The binder covered a patch of the target made of a short stretch of strand, a glycine-rich loop and neighbouring helices, with exposed phenylalanines in the middle and charged side chains around the rim. The target was a dinitrogenase iron-molybdenum cofactor biosynthesis domain-containing protein from a Candidatus Woesearchaeota archaeon, possibly a single domain of it.

Target sequence: MKIAIAAQGTDKTSKVSERGGRAPYYLIFEDGELIEAFKNPFATGGGGAGFAVPKALAQKGVEKVIGKQFGGNMLRAMEETGIVMAETTEQTVEEALKD

Starting design, an 85-residue minibinder: LSAPFREAIRDFQLFLEIKELMRVDHERKIAEIDRQIAEGGSGLTREQLLAKKARAQADYRENQAEARQVHRRHMIKLHILAAQQ

Computed backbone of the complex, before any changes:
Amino acid sequence: MKIAIAAQGTDKTSKVSERGGRAPYYLIFEDGELIEAFKNPFATGGGGAGFAVPKALAQKGVEKVIGKQFGGNMLRAMEETGIVMAETTEQTVEEALKD
Amino acid sequence: LSAPFREAIRDFQLFLEIKELMRVDHERKIAEIDRQIAEGGSGLTREQLLAKKARAQADYRENQAEARQVHRRHMIKLHILAAQQ
């Protein structure tokens, strides 16, 4: 199962991004192993479009996205792609991954 | 080319690929709604299908406006880096 975690940086010690749809990076895990640190090309120093990320992640075979908060555009796009969204209160990617 | 410039080019290329993916997806979605209006079988009324189409078109226009802003930011970054070569 491939999951993505919205992250502020490129490794699992990074903070989970406050904005799940506008994160600078999405860290993609397969069977608990980090397989890709996907840089969000729609983010430019904290900005970005939440509508685009779900399509890109779905194309990579991501089935679940973990983040802190998700906006309405991202929620609609996730619903269309079939990606499951999960909210976390954990501070770091590695903590969020435990579940 | 410098490493930052190569990275910026890769980022812009990926942005363009994802933007094209979204365009194709939108066209496919609209075509399906139009087919349902013409042929029926969706379980939705004509009025509901027209509303669904209008929503999809409005969302896409908003998404394109945001994508133009992102595109401009990529072009500015590339322009600056190109001038430094």

Every structure and outcome below was computed, by predicting the complex and scoring its interface, and none was measured.

At the start, the binder's first helix laid Leu14, Phe15, Ile18, Leu21 and Met22 across the target's Phe38, Pro41, Phe42, Phe51, Ala52, Lys55 and Ala56. Its second helix ran beside the glycine-rich loop. Each variant was built on the running best and compared with it.

Substituting arginine 73 to glutamine, in the binder's second helix, was predicted to be tolerated. Both side chains rested against the target's Thr44, suggesting that this loop contact did not need a positive charge. The starting design remained the running best.

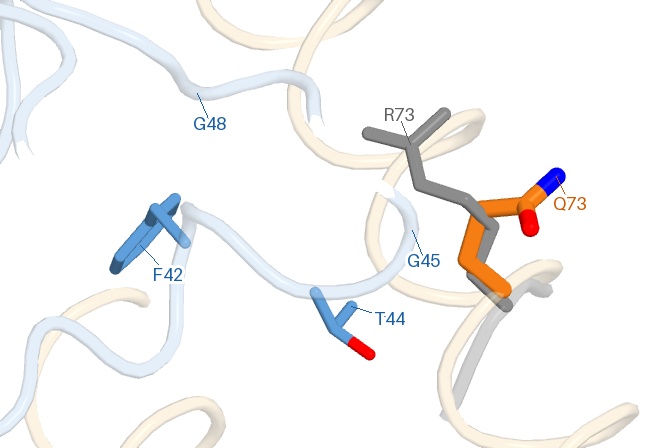
Arginine 73 to glutamine near the target's Phe42, Thr44 and Gly45, with the old side chain gray, the new one orange and target residues blue. In every panel, a dashed line is a polar contact in that particular model; the text counts only contacts that most of the models share.

A variant combining glutamate 7 to arginine with glutamate 66 to alanine ranked lower. The binder's Glu7 and Glu66 had formed salt bridges with the target's Lys39 and Arg22, respectively. The variant could not be placed reliably on the target. Removing both acids and putting a positive charge near Lys39 could explain the drop, but neither substitution was isolated, and neither was kept.

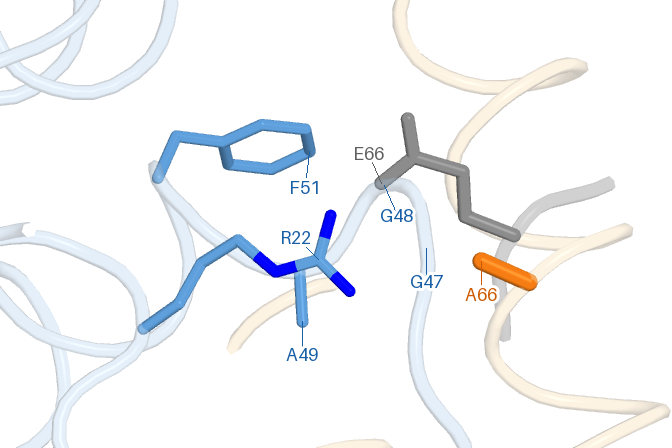
Glutamate 66 to alanine, with the target's Arg22, Gly47, Gly48, Ala49 and Phe51.

Glutamate 7 to isoleucine together with aspartate 11 to proline was predicted to be severely damaging. Both first-helix acids had paired with the target's Lys39, and the variant's position on the target was uncertain. Proline lacks the backbone NH that a helix uses for hydrogen bonding, so distortion may have compounded the lost charges. Both were discarded.

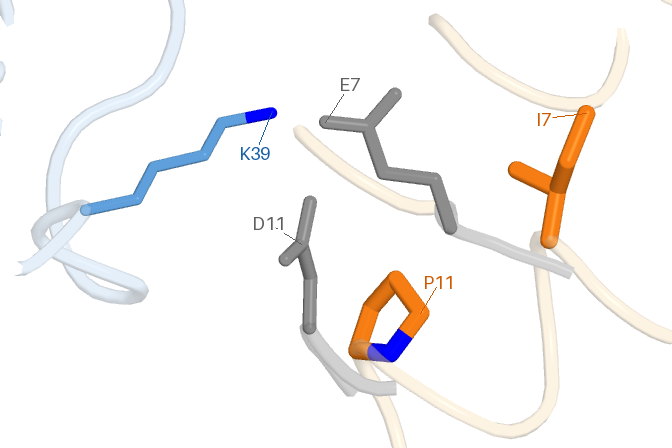
Aspartate 11 to proline and glutamate 7 to isoleucine beside the target's Lys39, with the variant laid onto the earlier design's pose.

Asparagine 63 to tyrosine, in the second helix, gave a better predicted binder. Asparagine had reached only the target's Phe51, whereas tyrosine also lay against Phe42, Ala49 and Ala52. The broad ring probably covered this hydrophobic patch more fully, outweighing some contacts lost elsewhere, such as that of the binder's Ile18 with the target's Phe42. This became the running best.

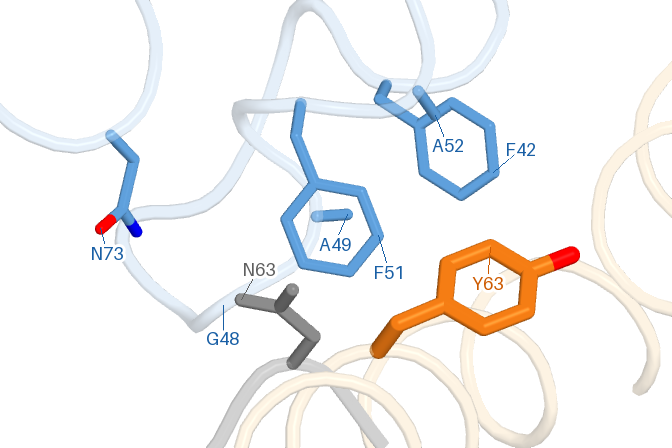
Asparagine 63 to tyrosine among the target's Phe42, Ala49, Phe51 and Ala52.

Phenylalanine 15 to tryptophan with tyrosine 60 to tryptophan was inferior by the score. At binder position 15, the larger ring met the same target residues, Pro41 and Phe42. At position 60, tyrosine had grazed the target's Phe51, while tryptophan found no lasting partner. The added bulk gained no new contacts, though which substitution caused the drop was unclear. Neither was retained.

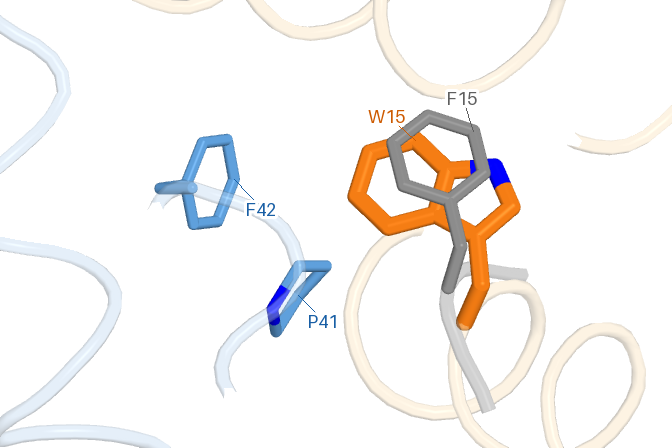
Phenylalanine 15 to tryptophan against the target's Pro41 and Phe42.

Aspartate 11 to asparagine plus leucine 21 to valine left the ranking about level. The binder's Asn11 still leaned on the target's Lys39, without the salt bridge. The shorter Val21 kept the target's Lys55 and Gln59 but lost Ala56, and the binder's Val70 picked up the target's Pro41. These first-helix positions appeared to have some latitude, and the running best stood.

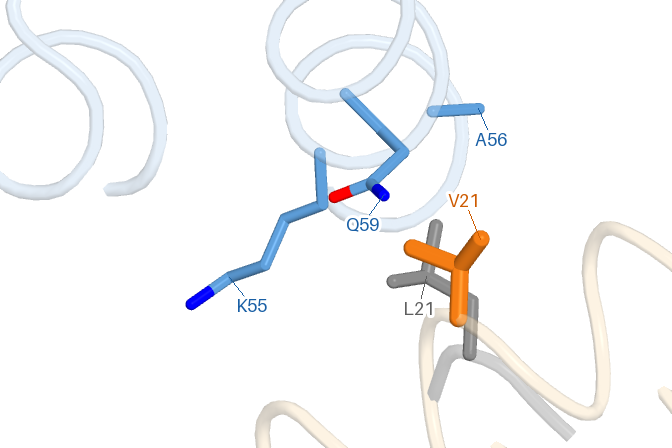
Leucine 21 to valine beside the target's Lys55, Ala56 and Gln59.

Pairing arginine 55 to tyrosine with glutamate 66 to serine was predicted to be tolerated. The binder's Arg55 had sat near the target's like-charged Arg76; tyrosine removed that repulsion but made no persistent contact. Ser66 gave up glutamate's salt bridge to the target's Arg22 and hydrogen bonds to the Gly47 and Ala49 backbone, bonding to the Gly48 backbone instead. Gains and losses may have cancelled, and the pair was not carried forward.

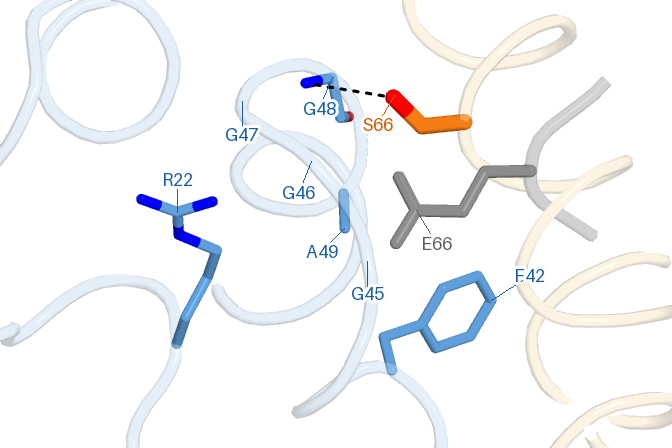
Glutamate 66 to serine, with the target's Arg22, Phe42 and the stretch from Gly45 to Ala49.

Aspartate 59 to glutamine with glutamate 66 to valine made a poorer predicted binder. The binder's Gln59 stayed against the target's Phe51 but lost the salt bridge to Arg76. Val66 nestled against the target's Gly45, Gly46, Gly48 and Ala49, without glutamate's salt bridge or hydrogen bonds. A glycine-rich loop exposes polar backbone groups, which valine's side chain may have covered without satisfying. The variant was set aside.

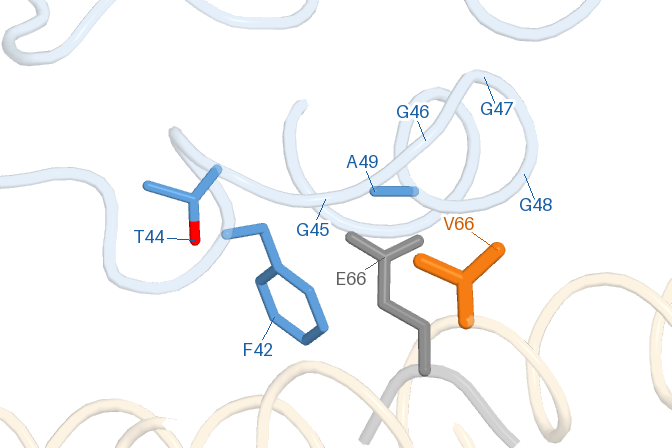
Glutamate 66 to valine beside the target's Phe42 and the stretch from Thr44 to Ala49.

The variant with glutamate 7 to aspartate and arginine 55 to tyrosine ranked lower. In the running best, the binder's Glu7 only brushed the target's Lys39, and the shorter aspartate fell out of reach. The binder's Tyr55 again found no regular partner. These small differences did not clearly explain the decline, and neither substitution was kept.

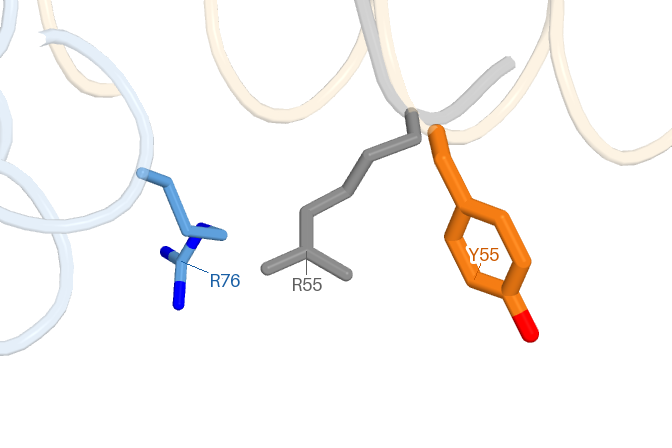
Arginine 55 to tyrosine near the target's Arg76.

Leucine 21 to isoleucine alongside aspartate 59 to glutamine made little difference to the score. Like leucine, the binder's Ile21 touched the target's Lys55, Ala56 and Gln59, consistent with a site accepting several aliphatic shapes. The binder's Gln59 again kept the target's Phe51 while giving up Arg76. The running best was unchanged.

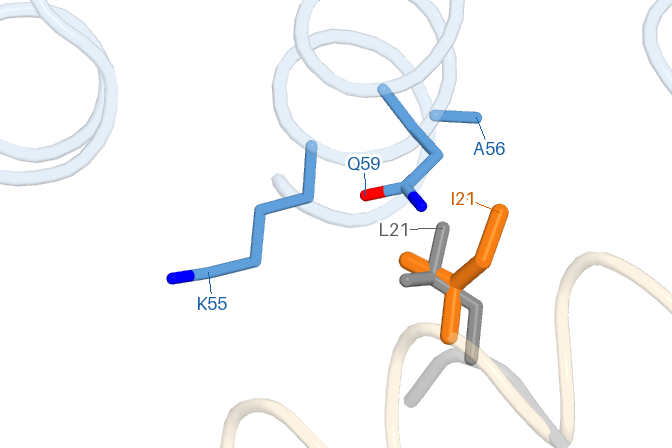
Leucine 21 to isoleucine against the target's Lys55, Ala56 and Gln59.

On its own, aspartate 59 to glutamine was predicted to be tolerated. Contact with the target's Phe51 survived, and the missing salt bridge to Arg76 apparently mattered little, as is common for charge pairs near solvent. This pointed to Val66 as the likelier liability in the earlier pairing. Aspartate stayed in place.

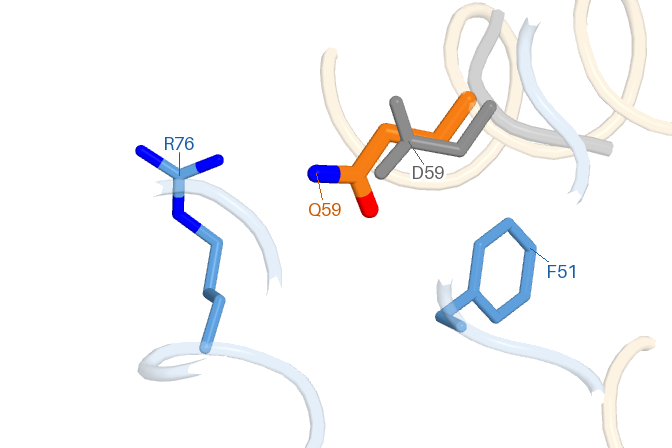
Aspartate 59 to glutamine, with the target's Phe51 and Arg76.

Tyrosine 63 to methionine was inferior by the score. Methionine held on to the target's Phe51 but let go of Phe42, Ala49 and Ala52. Although contacts elsewhere returned, the slender, flexible chain seemed unable to span the patch as the ring had. Tyrosine was retained.

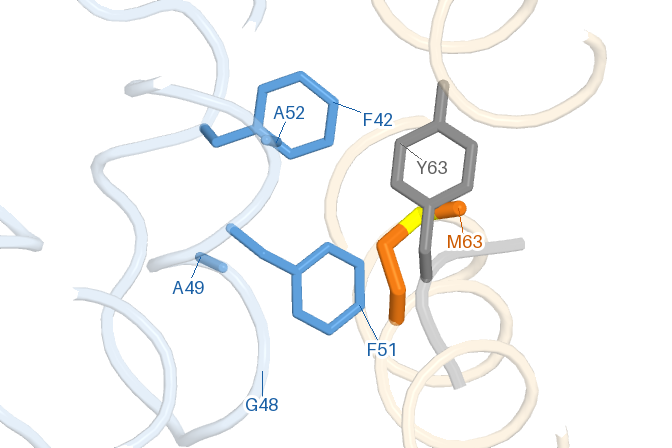
Tyrosine 63 to methionine among the target's Phe42, Ala49, Phe51 and Ala52.

Glutamate 66 to threonine ranked higher. Threonine gave up glutamate's contacts with the target's Arg22, Phe42 and Gly47, fitted against Gly45, Gly48 and Ala49, and hydrogen-bonded to the Gly48 backbone. Elsewhere, the binder's Leu14, Ile18 and Glu62 gained the target's Pro41, Phe42 and Phe51, respectively, while Tyr63 lost Ala49. Threonine plausibly combined valine's close fit with serine's hydroxyl, though both of those had been tried only in pairs. It joined the running best.

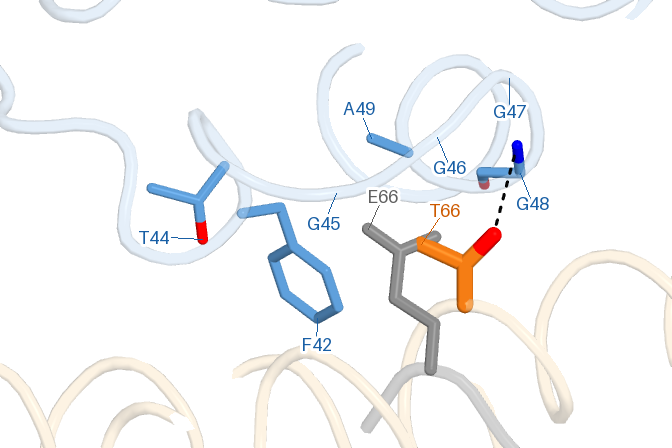
Glutamate 66 to threonine beside the target's Phe42 and the stretch from Thr44 to Ala49.

Alanine 58 to serine together with histidine 74 to phenylalanine was predicted to be advantageous. Binder position 58 had no consistent contact with the target before or after. At position 74, histidine's hydrogen bond to the backbone of the target's Pro41 gave way to nonpolar contact with that residue. Aromatic rings often sit well against proline, making this the likelier contributor, but it was not isolated. Both were carried forward.

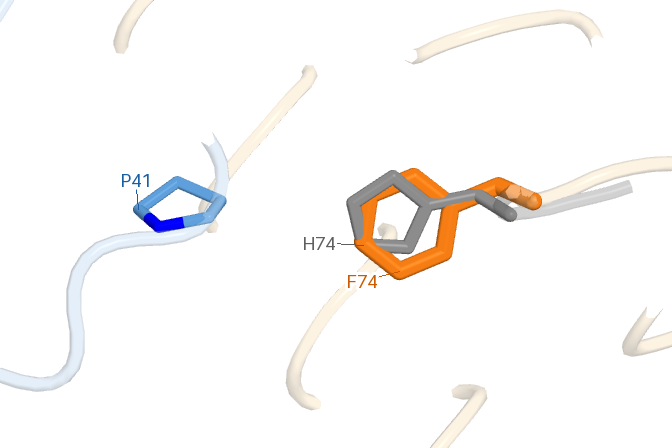
Histidine 74 to phenylalanine next to the target's Pro41.

Tyrosine 63 to leucine produced a poorer predicted binder. Tyrosine had pressed against the target's Phe42, Phe51 and Ala52, whereas leucine only skimmed these and Gly48. As with methionine, hydrophobicity seemed insufficient without the ring's reach and flat face. Tyrosine stayed.

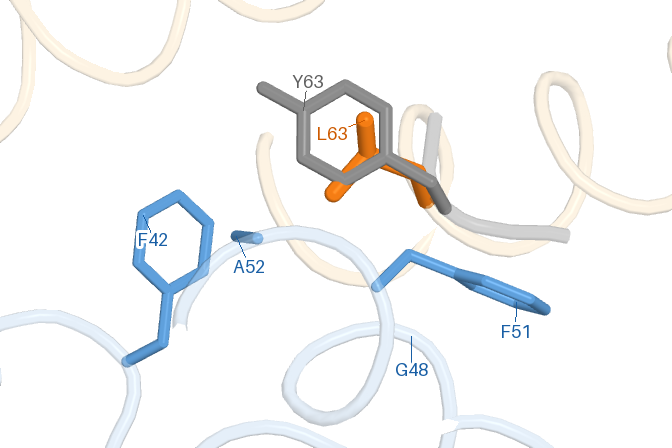
Tyrosine 63 to leucine, with the target's Phe42, Gly48, Phe51 and Ala52.

Leucine 14 to threonine with glutamate 39 to asparagine was superior by the score. The binder's Thr14 touched the target's Phe38 and Pro41, just as leucine had, and binder position 39 stayed clear of the interface. The contacts did not account for the gain, and neither substitution could be credited alone. Both entered the running best.

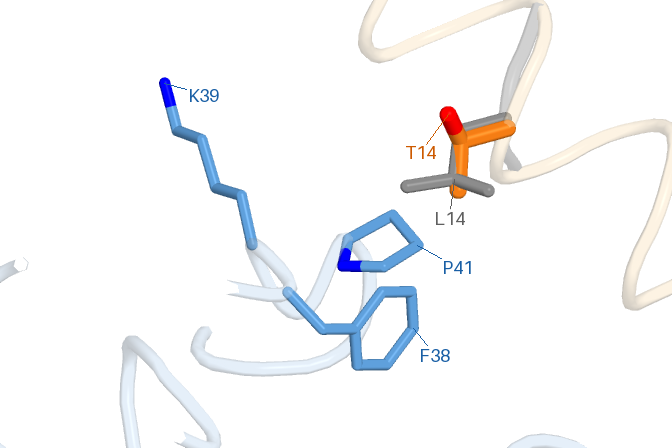
Leucine 14 to threonine near the target's Phe38, Lys39 and Pro41.

Glutamate 62 to lysine combined with tyrosine 63 to lysine ranked far lower. The binder's Glu62 had rested on the target's Phe51 and hydrogen-bonded to Asn73, next to the patch that Tyr63 covered. No dependable placement emerged for the variant. Losing the ring and bringing positive charges to a hydrophobic surface near the target's Arg76 were plausible causes, which could not be separated. Both were dropped.

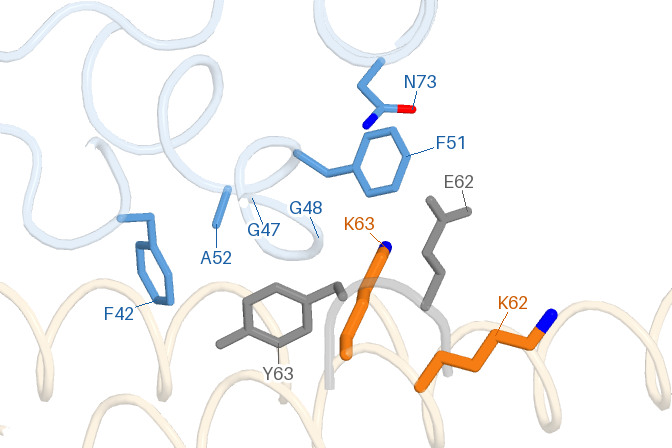
Tyrosine 63 to lysine and glutamate 62 to lysine, with the target's Phe42, Phe51, Ala52 and Asn73.

Phenylalanine 74 to methionine was essentially neutral by the score. Methionine also lay against the target's Pro41, and the binder's Val70 gained contact with Phe42. Nonpolar coverage of the proline therefore seemed sufficient without an aromatic ring. The running best kept phenylalanine.

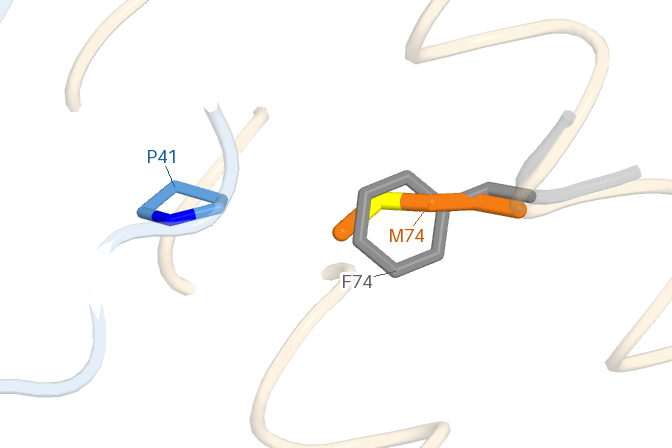
Phenylalanine 74 to methionine beside the target's Pro41.

The best design overall carried leucine 14 to threonine, glutamate 39 to asparagine, alanine 58 to serine, asparagine 63 to tyrosine, glutamate 66 to threonine and histidine 74 to phenylalanine. It ranked far higher than the start, with a confidently predicted interface.

Final design: LSAPFREAIRDFQTFLEIKELMRVDHERKIAEIDRQIANGGSGLTREQLLAKKARAQSDYREYQATARQVHRRFMIKLHILAAQQ

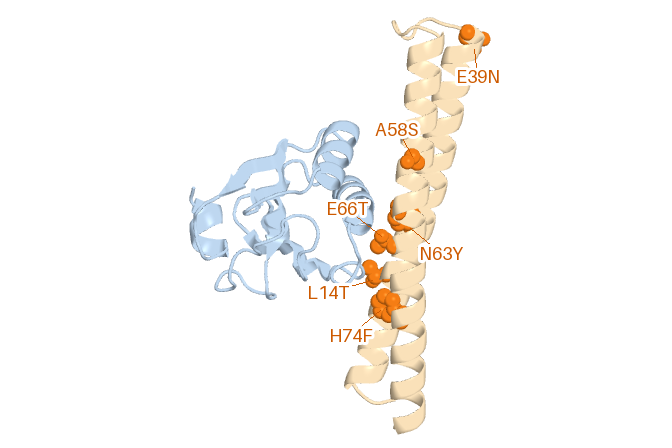
The whole final complex, with the target pale blue, the binder pale orange and side chains that differ from the start as orange spheres.

For this target, the predictions favored tyrosine at binder position 63, bridging the target's Phe42, Phe51 and Ala52, and threonine at 66, offering a compact hydroxyl-bearing side chain to the Gly48 backbone. These had the clearest support from single substitutions. Phenylalanine or methionine at binder position 74 covered the target's Pro41. On the first helix, Phe15, Ile18 and Met22 supplied the remaining hydrophobic face, though the last two were never varied. Threonine served at position 14, and several aliphatic residues fitted at 21.

At the rim, the best design kept the binder's Glu7 and Asp11 paired with the target's Lys39, Asp25 with Lys55, and Lys29 with Glu80, while its Glu62 bonded to the target's Asn73. The charges at binder positions 11, 59 and 73 appeared dispensable. The predictions disfavored methionine or leucine at 63. With the caution that these came in pairs, they also argued against replacing Glu7, proline at 11, tryptophans at 15 and 60, lysines at 62 and 63, and side chains at 66 that could not hydrogen-bond to the target's backbone.